The target was an HxlR family DNA-binding transcriptional regulator from Chitinophaga.

Target sequence: MSNITPTRSHECKRAIMGVHDAMYILGGKWKISIMACLFFGPKRYSDILRNVKGISGKMLSRELKEMEVNQLIKRTVTSNQPITVIYEMTECGASTKPIVSVLAEWGETYRKQMIEKTPADI

Starting minibinder sequence: NENEDKMDELLKEMVAVLDQLEGEDADEANYMMDAQAPDILDLEDFSEEEQEEVVEENEELLEKMREMLQ

The two are predicted to dock like this:
Amino acid sequence: MSNITPTRSHECKRAIMGVHDAMYILGGKWKISIMACLFFGPKRYSDILRNVKGISGKMLSRELKEMEVNQLIKRTVTSNQPITVIYEMTECGASTKPIVSVLAEWGETYRKQMIEKTPADI
Amino acid sequence: NENEDKMDELLKEMVAVLDQLEGEDADEANYMMDAQAPDILDLEDFSEEEQEEVVEENEELLEKMREMLQ
Repeated sequence: MSNITPTRSHECKRAIMGVHDAMYILGGKWKISIMACLFFGPKRYSDILRNVKGISGKMLSRELKEMEVNQLIKRTVTSNQPITVIYEMTECGASTKPIVSVLAEWGETYRKQMIEKTPADI
Repeated sequence: NENEDKMDELLKEMVAVLDQLEGEDADEANYMMDAQAPDILDLEDFSEEEQEEVVEENEELLEKMREMLQ
């Protein structure tokens, strides 16, 4: 049976496949940041464009289309004035919250380490 | 393409202006930008002439937003 502890190769292969599957859906520069933006509720196009610093309009449009196709987010066209587009997480999208949280914590810790290397702040 | 590049520059400038606006002016600017969102999101699917019209509309929007800063 392949259930023995010497099967760390099997655990490694499963872990690599799991990461590949996740990156197939969540990979890229922007998808995780867009998801972080949507954790706090539905967002208008302008909200996302402003809060995800550095993203271009073209890239945002492409990322949003891909994320919708992959059922991470859903798009709703408002019936109020103005007529615009609202995005919000699906249940599948919301399941990424632990992943986004760990990435955010790691990134913040890394940034603090770079800042703390500065000799003096005074 | 050229129209997509122009739109990206316009949106970058609009965000910069929006970050300087407050209160009712910021609300109005968001309102106007969000009215353009359906066309901006589908820009690459439009003909060149239609893309130029969307770009022109957003050039006018940016000018209006800059006037709000005065």

All structures and changes in binding described here were computed from modelled interfaces, and none was measured.

In round 1, the binder mutation L to I at position 11 was predicted to weaken binding. L11, in the first helix, had rested against target L49, and the variant could not be placed reliably on the target. Isoleucine is as hydrophobic as leucine but branches closer to the backbone, so shape may have mattered. The starting design remained the template, the best design so far and the basis for the next round.

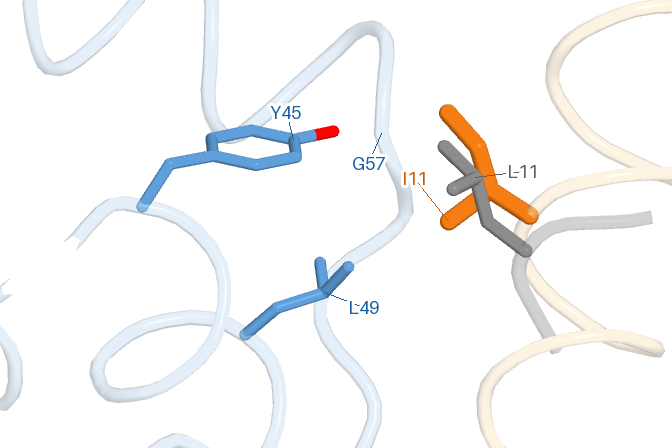
L to I at binder position 11 near target Y45, L49 and G57, with the old side chain in gray, the new one in orange and target residues in blue. Dashes in these pictures mark polar contacts in a single prediction; the text counts only contacts that most of the models share.

Round 2 changed D to Y at position 34, and predicted affinity was much lower. In the binder's second helix, D34 had formed a salt bridge with target R44 and hydrogen bonds to S46, while its backbone bonded to T84. The variant's binding mode was uncertain, but a bulky, neutral ring would be a poor substitute for a compact carboxylate in this polar network. The template was kept.

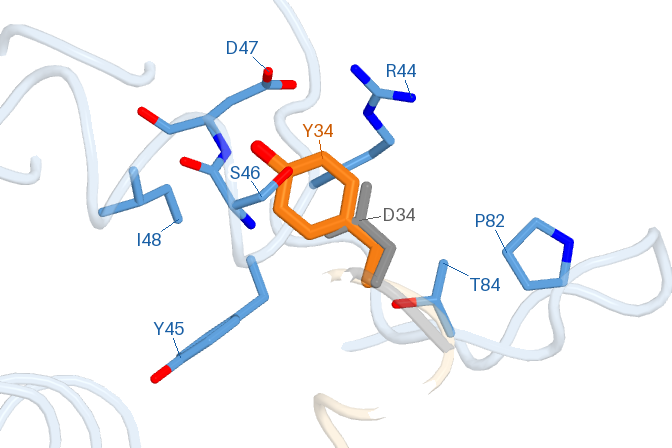
D to Y at position 34, overlaid on the template's pose, with target residues including R44, S46 and T84.

Round 3 combined E to D at position 4 with I to L at position 40, a pair predicted to be highly damaging. Binder E4 had lain against target K58, and I40 against target Y45. Both mutations preserved chemical character while altering reach or branching. With no dependable model of the complex, the loss could not be assigned to either, and both were dropped.

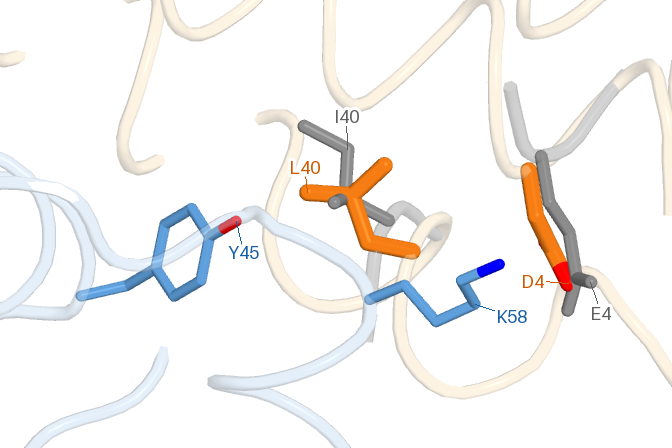
E to D at position 4 and I to L at position 40, overlaid on the template's pose, with target K58 and Y45.

With N to P at position 30, the round 4 variant was predicted to bind far worse and was discarded. N30 had made a hydrogen bond to target S46. No trustworthy arrangement emerged, but proline lacks both the side-chain amide and the backbone NH, so it could have removed that bond and distorted the second helix.

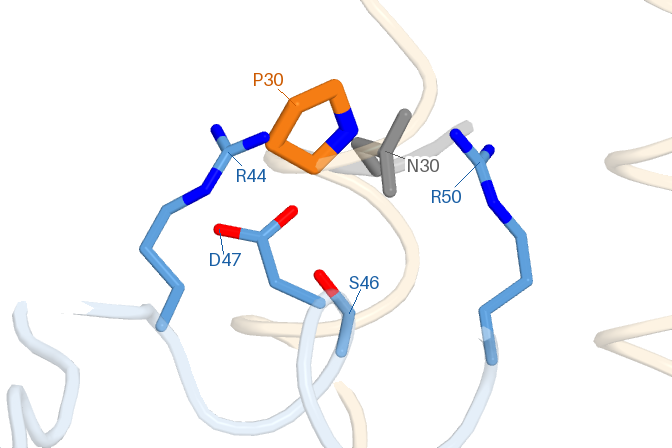
N to P at position 30, overlaid on the template's pose, with target R44, S46, D47 and R50.

Round 5 introduced D to Q at position 34, which was predicted to weaken binding sharply and was not retained. The new contacts could not be established. Glutamine can form hydrogen bonds, yet it is longer than aspartate and uncharged. Together with the tyrosine result, this suggested that the site beside target R44 and S46 needed a negative charge, a short side chain or both.

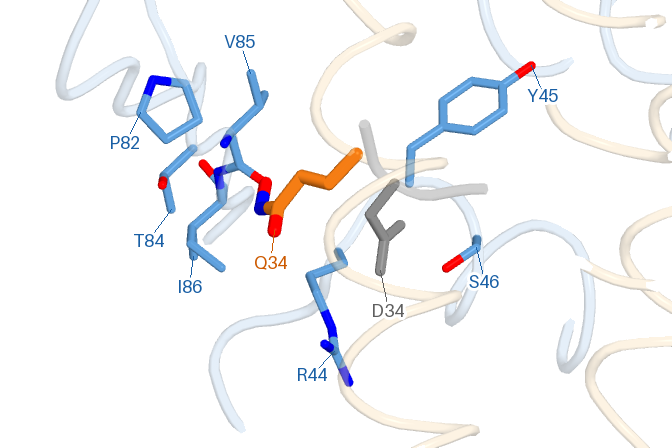
D to Q at position 34 with target residues including R44, S46 and T84.

In round 6, I to A at position 40 gave a much lower predicted affinity, leaving the template unchanged. Although the variant's placement was unresolved, a lone methyl group probably could not reproduce the fit of isoleucine against the ring of target Y45.

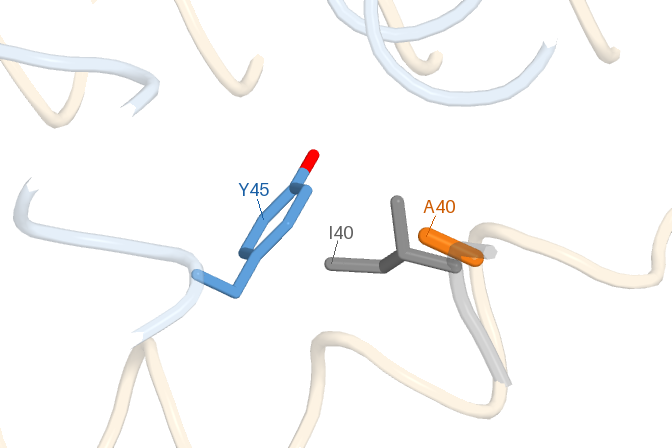
I to A at position 40, overlaid on the template's pose, with target Y45.

Round 7 made the mutation D to K at position 8, and the variant was predicted to bind much worse. Binder D8 had accepted hydrogen bonds from the backbone of target G57 and K58. The complex was not modelled with confidence, but lysine cannot accept such bonds and would bring a positive charge close to K58. Aspartate was retained.

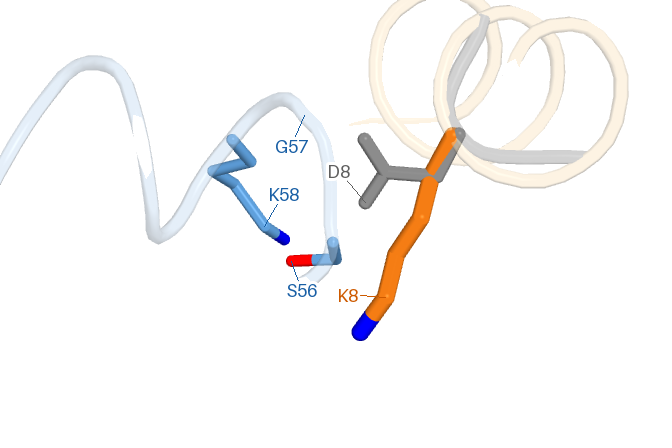
D to K at position 8, overlaid on the template's pose, with target S56, G57 and K58.

Round 8 paired L to D at position 18 with I to M at position 40, and predicted affinity was lower. Binder L18 had leaned on target R50, and I40 on target Y45. Aspartate might in principle pair with arginine, but it sacrifices nonpolar surface, while methionine is more flexible than isoleucine. Their effects could not be separated, no reliable binding mode was found, and neither was kept.

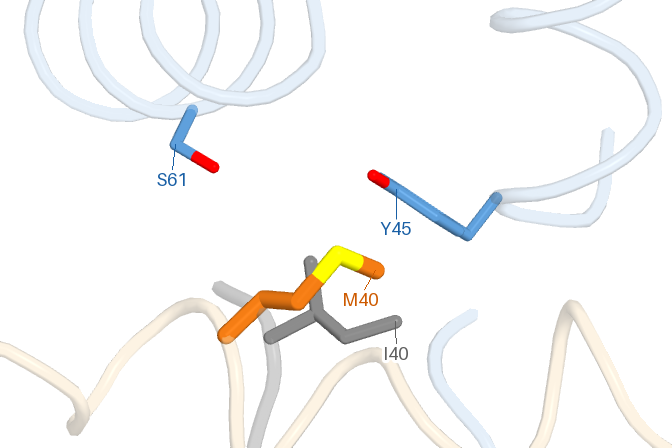
I to M at position 40, overlaid on the template's pose, with target Y45 and S61.

In round 9, Y to W at position 31 together with D to Q at position 34 was predicted to be severely damaging. Binder Y31 had sat against target P82, and D34 had paired with target R44. The variant's contacts were uncertain. Because glutamine at position 34 had caused a large predicted loss alone, little could be learned about tryptophan. The starting design stayed in place.

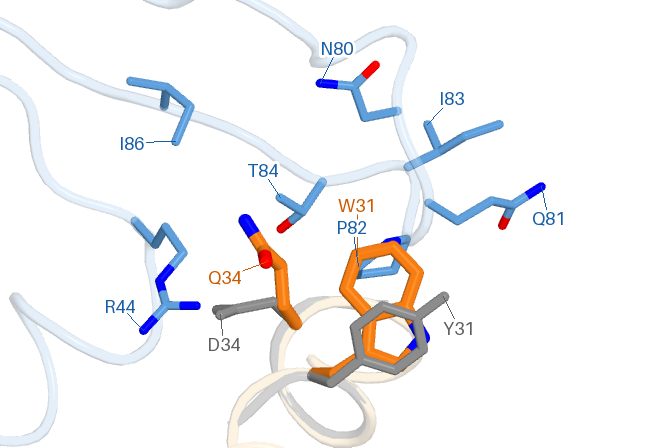
Y to W at position 31 and D to Q at position 34, overlaid on the template's pose, with target residues including R44, P82 and T84.

Round 10 changed Y to Q at position 31, which was predicted to strengthen binding. Glutamine touched the target loop at P82, as tyrosine had, so that contact did not require an aromatic ring. Nearby, binder N30 gained packing against target R44, while the backbone of D34 lost its hydrogen bond to T84. The smaller side chain may have let the helix settle differently, though the contacts did not clearly explain the gain. This variant became the template.

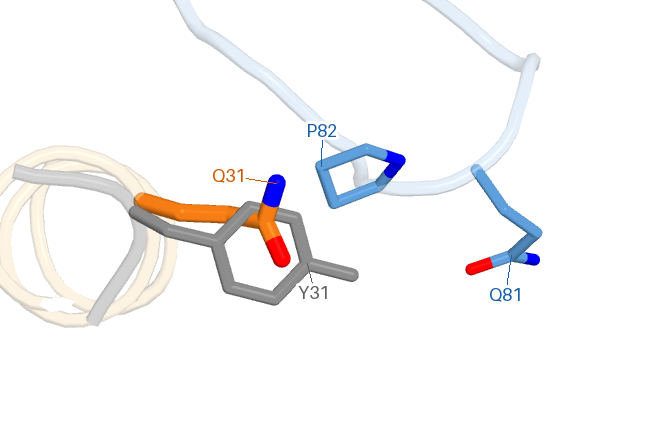
Y to Q at position 31 with target Q81 and P82.

Round 11 applied L to I at position 11 to this template, and the variant was predicted to bind worse. Isoleucine kept the contact with target L49 and also reached G57. The salt bridge to target K58 passed from binder D5 to E4, and N30 lost its packing against R44. The altered branching may have shifted the binder unfavorably. As in round 1, leucine was retained.

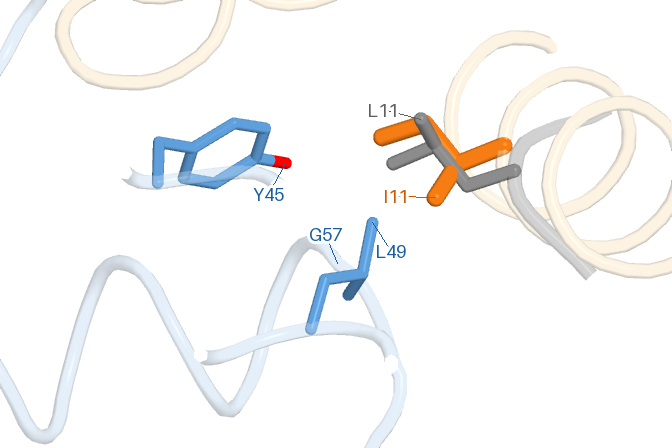
L to I at position 11 with target Y45, L49 and G57.

Round 12 combined E to Q at position 13 with D to E at position 27, and predicted affinity was higher. Position 13 had no persistent contact with the target before or after. D27 had none either, but the longer E27 formed a salt bridge with target R44, while binder Q31 lost contact with P82. The new ion pair was a plausible source of the gain, although neither mutation was tested alone. Both entered the template.

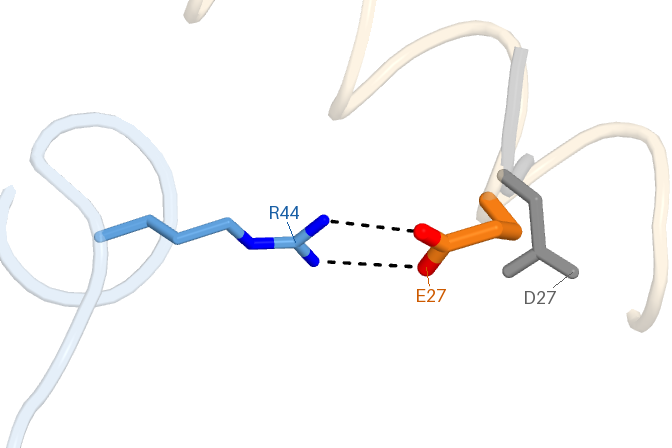
D to E at position 27 with target R44.

In round 13, I to M at position 40 was predicted to weaken binding greatly and was rejected. Methionine still lay against target Y45, so the contacts alone did not explain the loss. Considered with the alanine result, it suggested that the bulk and rigid branched shape of isoleucine mattered more than hydrophobicity alone.

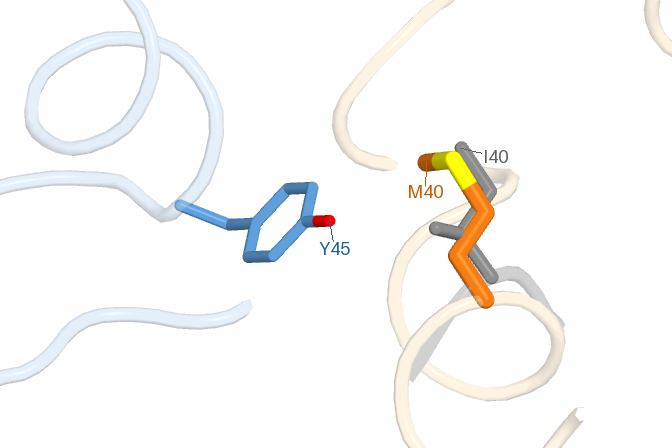
I to M at position 40 with target Y45.

Round 14 introduced D to E at position 19, which was predicted to be tolerated, with essentially no change in affinity. Binder D19 had formed salt bridges with target R50 and K53. Glutamate preserved the bridge to K53 and packed against R50 instead, suggesting that this basic patch could accommodate either acid. The template kept aspartate.

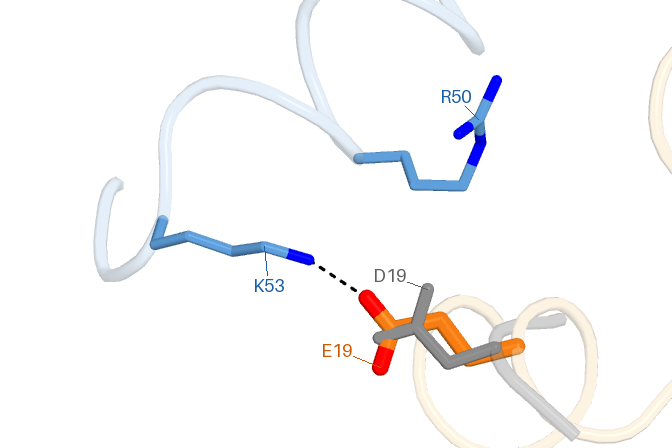
D to E at position 19 with target R50 and K53.

In round 15, A to V at position 37 was predicted to be advantageous. Alanine had touched target Y45 and V85, and valine met the same residues with more nonpolar surface, probably filling the space more fully. Binder Q31 regained contact with P82, M33 met S46, and L41 reached R75. In exchange, binder D8 lost contact with S56, D19 its salt bridge to K53, and D34 its hydrogen bond to the S46 backbone. The variant was adopted as the template.

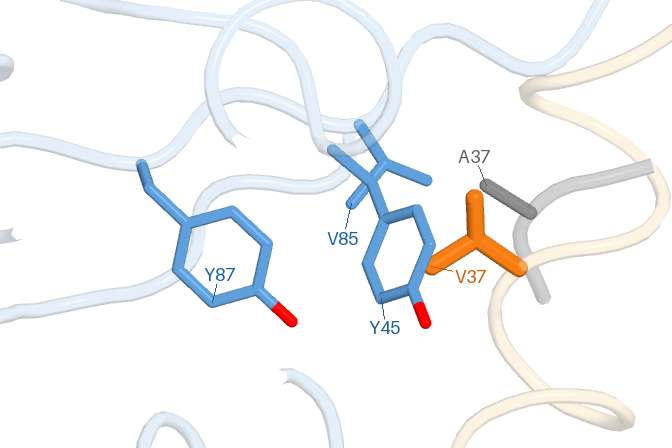
A to V at position 37 with target Y45, V85 and Y87.

Round 16 changed N to S at position 1, and predicted affinity stayed about the same. Neither residue at the binder's N-terminus made lasting contact with the target, consistent with the neutral result. The mutation was not carried forward.

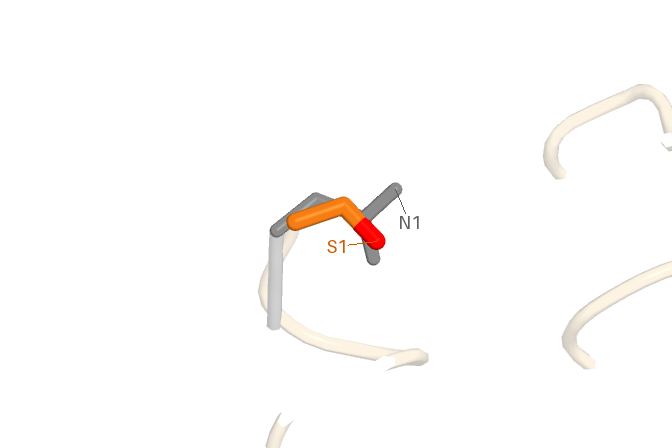
N to S at position 1, with no target residue near enough to be shown.

The best design overall came from round 15. It carried E to Q at position 13, D to E at position 27, Y to Q at position 31 and A to V at position 37. Its interface was modelled with confidence, and it was predicted to bind far better than the starting design.

Final minibinder sequence: NENEDKMDELLKQMVAVLDQLEGEDAEEANQMMDAQVPDILDLEDFSEEEQEEVVEENEELLEKMREMLQ

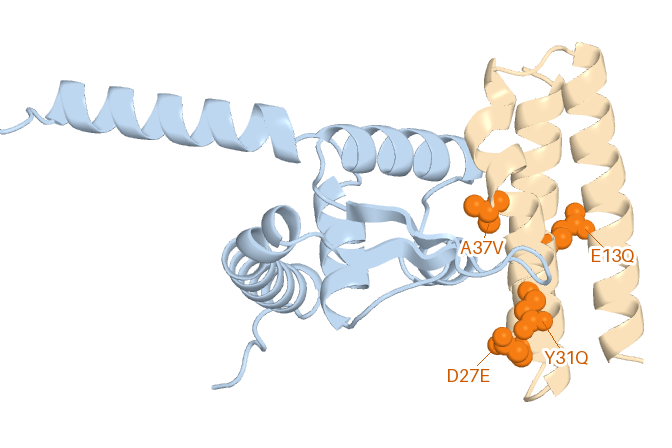
The final complex, with the target in pale blue, the binder in pale orange and the side chains that differ from the start as orange spheres.

Overall, the predictions favored closely fitted nonpolar side chains surrounded by acids facing the target's basic residues. Around target Y45 and V85, they preferred isoleucine at binder position 40 and valine at 37, with L41 packing alongside. Against target L49 they preferred leucine at 11, next to the contacts of binder V15 and L18 with R50.

Among polar positions, they favored aspartate at 34 for target R44, aspartate at 8 for the backbone of G57 and K58, asparagine at 30 for S46, and glutamine over tyrosine at 31 beside P82. Glutamate at 27 also reached R44, though it was tested only as part of a pair, and either acid served at 19. Binder E44 and D45 paired with the target's R62 and K65 patch but were never varied. The predictions argued against lysine at 8, proline at 30 and larger neutral residues at 34, and even the seemingly conservative choices of isoleucine at 11 and methionine at 40 were best avoided.